# Reading a minibinder's interface with an SKP1-like protein

The starting design is a helical minibinder of 93 residues, modelled against an SKP1-like protein from Petrosaviidae.

Target sequence: MSPEASKKLEPPKMVVLRAYGGAEFEVDVVVASQSGTIKNMIDDGWSVESGVPLPNVEGPVLAKMVEYWKRHVEGGGEEELKEWDKGFVEREKQDLLVITMAAHYLDSQPLFELCCQAVADTIKDMAVEDVREYFGIENDFTPEEERKMRVAHSWAFQ

Starting design: MLKEKAREEIRKFLPPDEAEEAIELLEDPKSDESEEILKKLAGEEKAPEFIVIITIAKKLLEDDDDDDDDDNIPIAVDVIIDFIRQLKKKKNQ

Co-folded model of the target and the binder:
């Protein structure tokens, strides 16, 4: 046993998250653990000094996710959180898909579900062509296939 | 569980085997069966994008506004079929 055995190492209370591009975020381990992926990396021995690299998440997106995690760790009344979440997806409307992808990558299930629902709500009122543009989907349907889709979707032609 | 009308629309526009695969993916995207379907369709590099898209489509199909959900079903079906076609197009290249 080393001479320092009387000083027990405690788990770190803070962790550094390193986004793509080098931005760093020092956050409580409890907050970072809202991400299943980050929690697993922390459990595997990543430390404040080495940092947790997140090469698929850019700094601005990670900042928004950290804001979400902090708010949900803080907690509060059910209606208060629901109203905060509504405001969050409205403020972040321009980046919803990017945040959704990052939430999936980081196994942040509550944020992922919130964002998927917000995207679904956004596109349900769009025309099909606008939905394709929203997702960046190329229209590869033949004219016959498009006709069949339009007939199925437009009750006026049926 | 998907509504029967959504199942009918998916089966209408896809060959029988593909329709049942799409239905399985929508009902339980994380099951072992769905993971096999995803690997068959997309390989490993496309699975994250597919999970996001199928989850969004699932939420469109699970909307409980009971005003005859036909508006959501066509959009969800279009998204799924478009995505499947893009996966097959890339696989053939």
């Amino acid at each position: 046993m080393s001479p320092e055995a009387s000083k027990k190492l405690e788990p770190p209370k803070m962790v550094v998250l390193r986004a793509y591009g080098g931005a760093e975020f020092e956050v409580d381990v409890v907050v970072a653990s809202q991400s299943g992926t980050i929690k697993n990396m922390i459990d595997d021995g990543w430390s404040v000094e080495s940092g947790v690299p997140l090469p698929n998440v850019e700094g601005p997106v990670l900042a928004k996710m950290v804001e979400y995690w902090k708010r949900h760790v803080e907690g509060g009344g059910e209606e208060e959180l629901k109203e905060w979440d509504k405001g969050f997806v409205e403020r972040e409307k321009q980046d919803l898909l990017v945040i959704t992808m990052a939430a999936h990558y980081l196994d942040s299930q509550p944020l992922f579900e919130l964002c998927c629902q917000a995207v679904a709500d956004t596109i349900k009122d769009m025309a099909v062509e606008d939905v394709r543009e929203y997702f960046g989907i190329e229209n590869d349907f033949t004219p016959e296939e498009e006709r069949k889709m339009r007939v199925a979707h437009s009750w006026a032609f049926q | 569980m998907l509504k029967e009308k959504a199942r009918e629309e998916i089966r209408k526009f896809l060959p029988p085997d593909e329709a049942e695969e799409a239905i399985e993916l929508l009902e339980d995207p994380k099951s072992d069966e769905s993971e096999e379907i995803l690997k068959k369709l997309a390989g490993e590099e496309k699975a994250p994008e597919f999970i996001v898209i199928i989850t969004i489509a699932k939420k469109l199909l699970e909307d409980d506004d009971d005003d005859d959900d036909d508006d959501n079903i066509p959009i969800a079906v279009d998204v799924i079929i478009d995505f499947i076609r893009q996966l097959k197009k890339k696989k053939n290249q």

Binder helix 4 lies along a largely nonpolar target surface: V52, T55, I56 and L60 meet target residues including F112, C116, A120 and F135, while K59 pairs with target E113. Helix 5 covers a more polar region, where binder D82, R85 and K89 form salt bridges with target R132, E145 and E138, respectively.

All structures and binding effects here are predicted, not measured. Each design is compared with its parent, the best design up to that point.

## 1. F13V

Computationally, the binder carrying F13V binds comparably to the parent. In helix 1, F13 rests against target K148 and M149. The smaller valine makes no lasting contact, and the binder settles differently, suggesting that the ring's contacts are dispensable here. The parent stays.

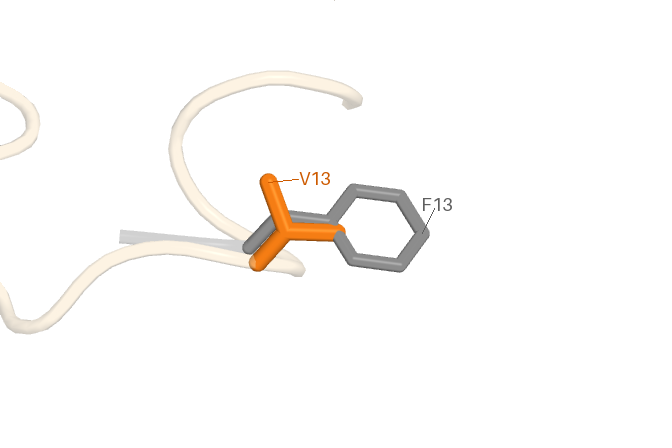
F13V, with the old side chain gray and the new one orange; target residues, blue in the close-ups, are too distant to appear here. In every panel, a dashed line is a polar contact in that particular model; the text follows the consensus of the predictions, so the two can differ.

## 2. K46M

Next to the parent, the K46M variant is predicted to bind better. Neither lysine nor methionine at this loop position holds a target contact. Elsewhere, binder D78 gains a salt bridge with target R132, and binder V52 leaves target H104. The effect may be indirect, as local contacts do not explain it. K46M is carried forward.

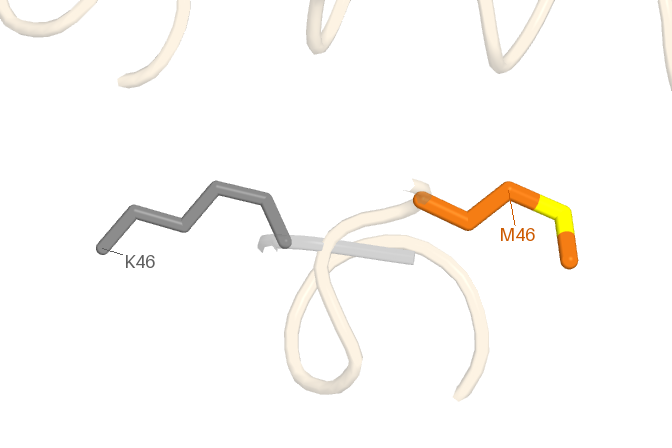
K46M, with no target residue near enough to draw.

## 3. K89R

The K89R variant is expected to associate about as readily as the parent. In this parent, K89 of helix 5 forms a salt bridge with target D140. Arginine keeps the bridge and also leans against that residue, so either positive side chain seems to serve. Binder P74 and F83 pick up target W155 and I137 without a clear benefit, and the edit is dropped.

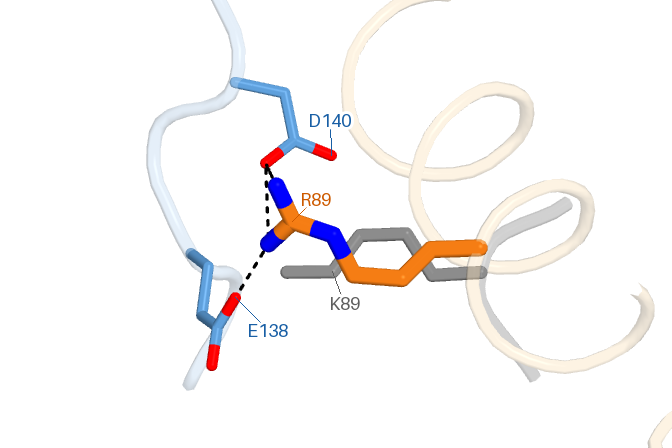
K89R beside target E138 and D140.

## 4. F13E

In the models, the binder carrying F13E compares unfavorably with the parent. F13 now rests on target A152; glutamate loses that contact, and the binder repositions. Since valine also lost contact without a penalty, albeit in an earlier parent, the cost may come from introducing charge more than from removing the ring. F13 stays.

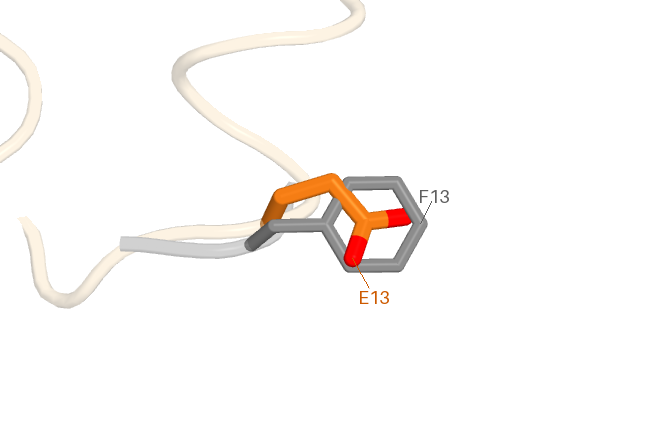
F13E, with no target residue within drawing range.

## 5. Q86N

Against the parent, the Q86N variant is predicted to bind worse. Q86 in helix 5 only grazes target I137, and the shorter asparagine grazes D140 instead. Binder K89 gains contact with D140, but the salt bridge from binder D78 to target R132 disappears. Shortening the amide side chain may unsettle how this helix sits, and Q86 is kept.

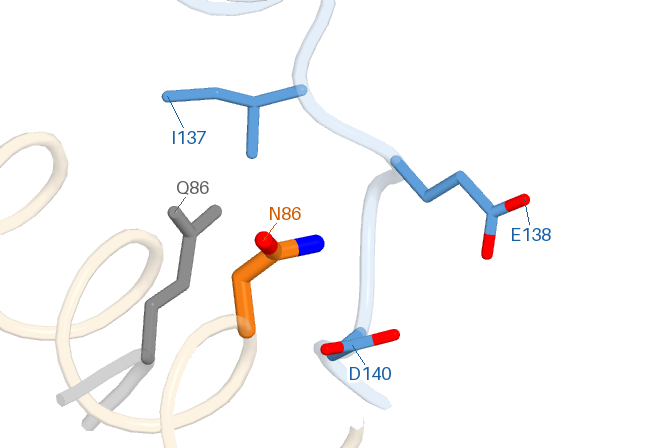
Q86N near target I137, E138 and D140.

## 6. D82F

The D82F variant associates about as readily as the parent in the predictions. Aspartate in helix 5 forms a salt bridge with target R132, whereas phenylalanine lies against the same arginine. Aromatic rings can interact well with arginine, so one interaction plausibly replaces the other. The parent is unchanged.

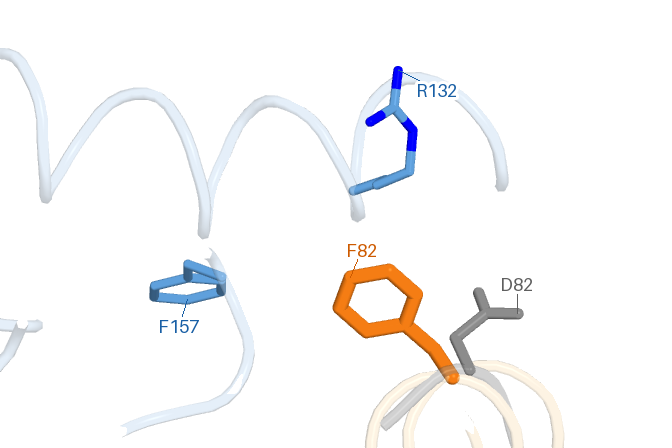
D82F with target R132 and F157.

## 7. E49D

Computationally, the binder carrying E49D fares worse than the parent. E49, early in helix 4, rests against target M101, which aspartate only brushes. Although binder V52 regains target H104, the edit is not kept. Aspartate preserves the charge but has less reach and favors helices less, and either could matter.

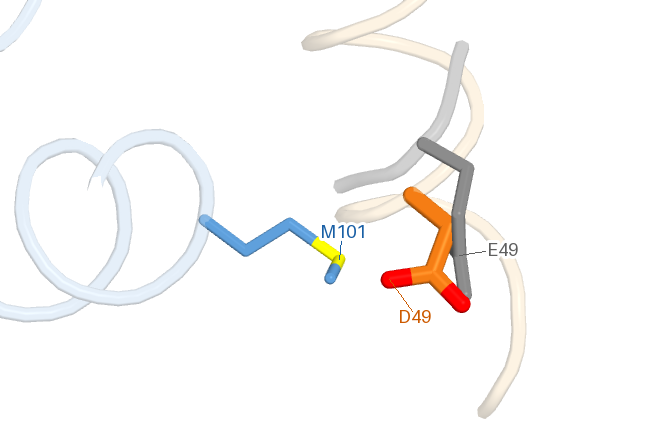
E49D next to target M101.

## 8. I56T

Next to the parent, the I56T variant is predicted to bind far better. I56, in the middle of helix 4, sits among target C116, V119, A120 and F135. Threonine gives up C116, keeps the rest and adds I123.

Neighboring contacts rearrange too. Binder K30 gains a hydrogen bond to target Q109 and contact with F112, P48 takes over from E49 against target M101, and V52 leaves target F112. A close approach between the negative charges of binder D63 and target D121 also disappears, but it did so in designs 4, 5 and 7, which fared worse.

A polar residue is a surprising fit for such a nonpolar patch. Threonine is branched like isoleucine but smaller, and may let the helix seat more comfortably. I56T joins K46M in the parent.

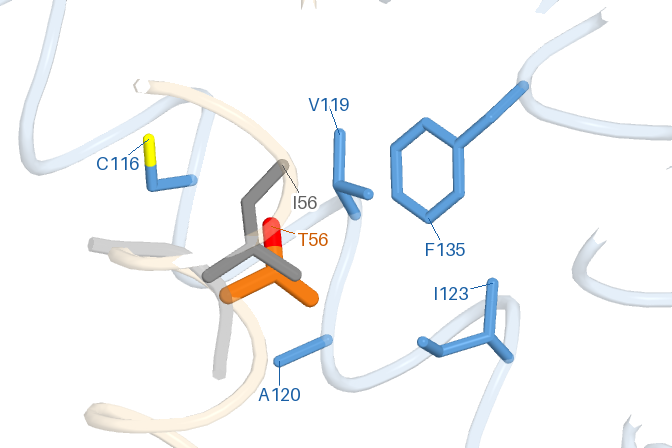
I56T among target C116, V119, A120, I123 and F135.

## 9. K89R in the I56T background

The K89R variant is now expected to associate less readily than the parent. Here K89 lies against target D140 and F141 and pairs with E145. Arginine keeps the E145 bridge and leaves F141, adding a salt bridge and a backbone hydrogen bond to D140. Meanwhile, binder Q86 loses its hydrogen bonds to target N139 and the D140 backbone.

Arginine may be competing with Q86 for this loop. That would fit the neutral result in design 3, whose parent lacked those Q86 bonds. Lysine stays.

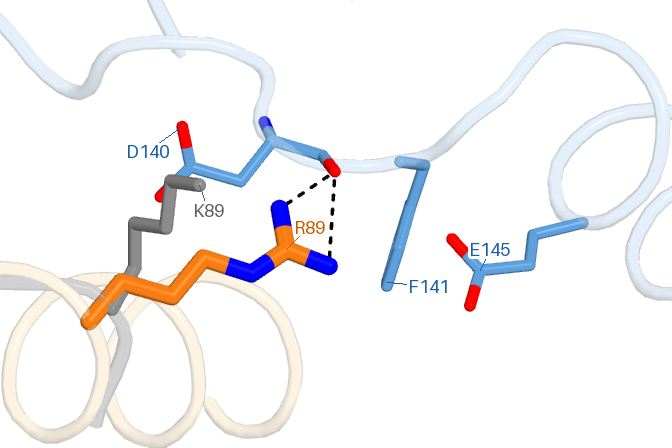
K89R with target D140, F141 and E145.

## 10. E49L

In the models, the binder carrying E49L compares unfavorably with the parent. E49 now only skims target M101 and F135, while leucine settles against M101. New contacts appear elsewhere, including binder F50 with target I137, but binder K89 loses its bridge to target E145. Taken with E49D, this suggests that neither charge nor contact with M101 is enough alone. Glutamate is retained.

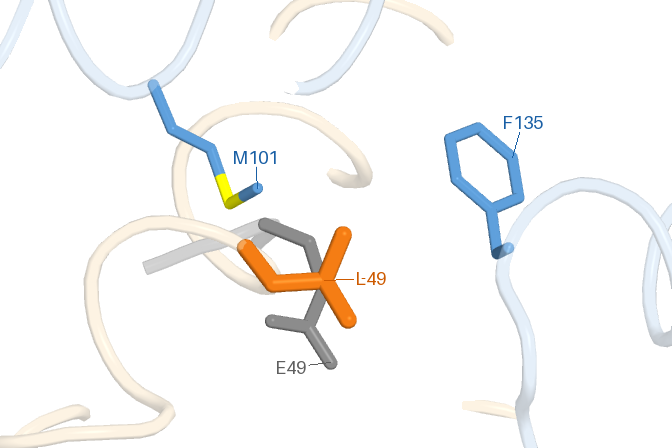
E49L near target M101 and F135.

## 11. D63N

Compared with the parent, the D63N variant is predicted to bind about equally well. D63, in a binder loop, has no stable target contact; asparagine just reaches target Q117, and binder K30 gains target H104. With D63 already clear of target D121, there is probably little repulsion left to relieve. The edit is set aside.

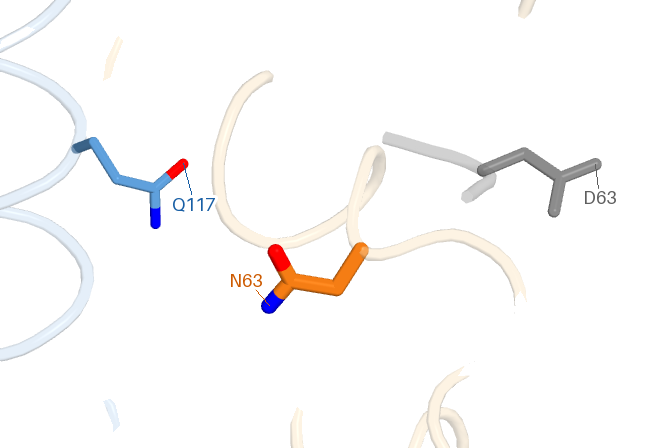
D63N beside target Q117.

## 12. I53M

The I53M variant is predicted to associate less readily than the parent. I53 in helix 4 touches both target F135 and I137, but methionine keeps only F135. Binder T56 also loses F135, and binder P74 loses target F157. A flexible, unbranched side chain seems to support this nonpolar cluster less well, so I53 stays.

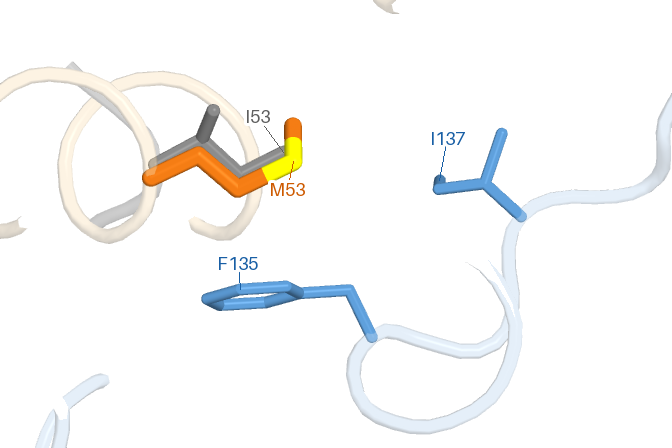
I53M with target F135 and I137.

## 13. K30L

Computationally, the binder carrying K30L binds comparably to the parent. From its loop, K30 donates a hydrogen bond to target Q109 and lies against F112. Leucine keeps only the F112 contact, and binder T56 loses target F135. The hydrogen bond therefore looks inessential, perhaps offset by leucine's nonpolar surface. The parent stands.

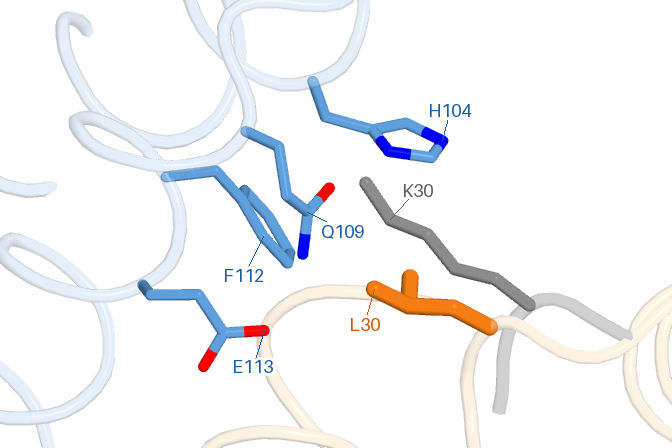
K30L near target H104, Q109, F112 and E113.

## 14. I75V

Next to the parent, the I75V variant is predicted to bind far worse. I75 in helix 5 rests on target K124, whereas valine meets V128 and V131 as the binder moves. Helix 1 gains contacts with target M149, H153 and W155, but binder Q86 loses its hold on target N139 and D140. Removing one methylene group apparently disturbs the seating of the whole helix. I75 is kept.

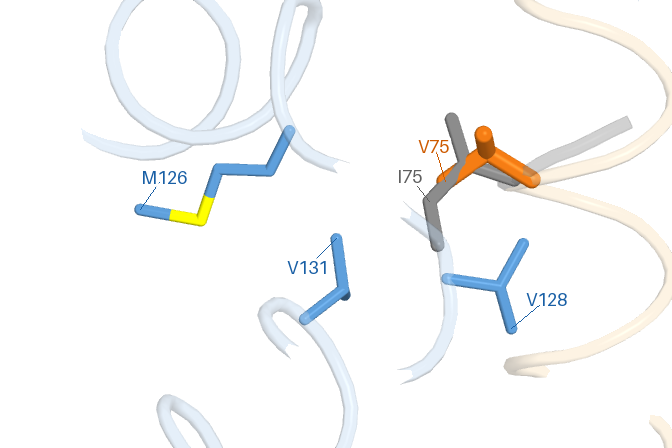
I75V with target M126, V128 and V131.

## 15. I53E

The I53E variant is expected to associate far less readily than the parent. Like methionine, glutamate keeps target F135 and loses I137. It also puts a charge against a nonpolar surface, where shedding water is costly, which plausibly explains the larger penalty. The edit is dropped.

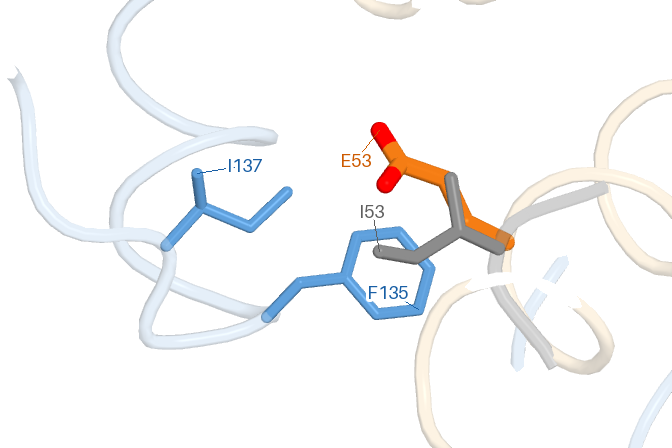
I53E against target F135 and I137.

## What this target wants from a binder

The best design carries K46M and I56T. It is predicted to bind far better than the starting design, with a confidently modelled interface.

Final design: MLKEKAREEIRKFLPPDEAEEAIELLEDPKSDESEEILKKLAGEEMAPEFIVIITTAKKLLEDDDDDDDDDNIPIAVDVIIDFIRQLKKKKNQ

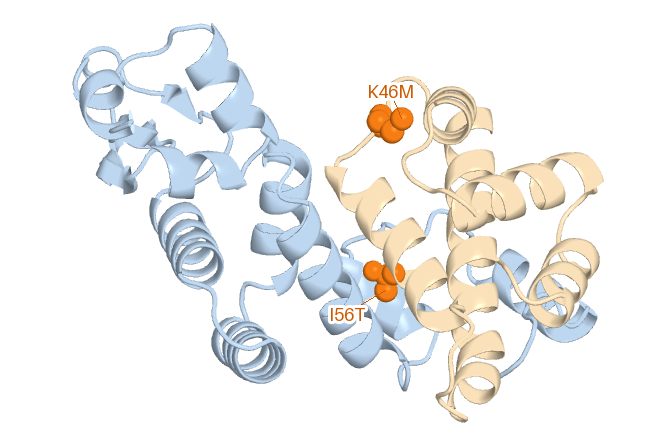
The final complex, with the target pale blue, the binder pale orange and the side chains that differ from the start as orange spheres.

The predictions favor compact side chains where binder helix 4 meets the nonpolar target surface: threonine at 56 against V119, A120, I123 and F135, and isoleucine at 53 spanning F135 and I137. Binder V52, T55 and L60 extend this surface and K59 pairs with target E113, though these positions are untested. Glutamate at 49 and methionine at 46 are preferred for less evident reasons.

On helix 5, the models favor isoleucine at 75 against target K124, glutamine at 86 for hydrogen bonds to N139 and the D140 backbone, and lysine at 89 opposite E145. There is more latitude at binder 82, where aspartate or phenylalanine can meet target R132, and at loop positions 30 and 63.

The predictions argue most strongly against a negative charge at binder 53 and a smaller side chain at 75. They also disfavor methionine at 53, glutamate at 13, aspartate or leucine at 49, asparagine at 86 and, once T56 is present, arginine at 89. An added contact is not enough if the rest of the interface suffers for it.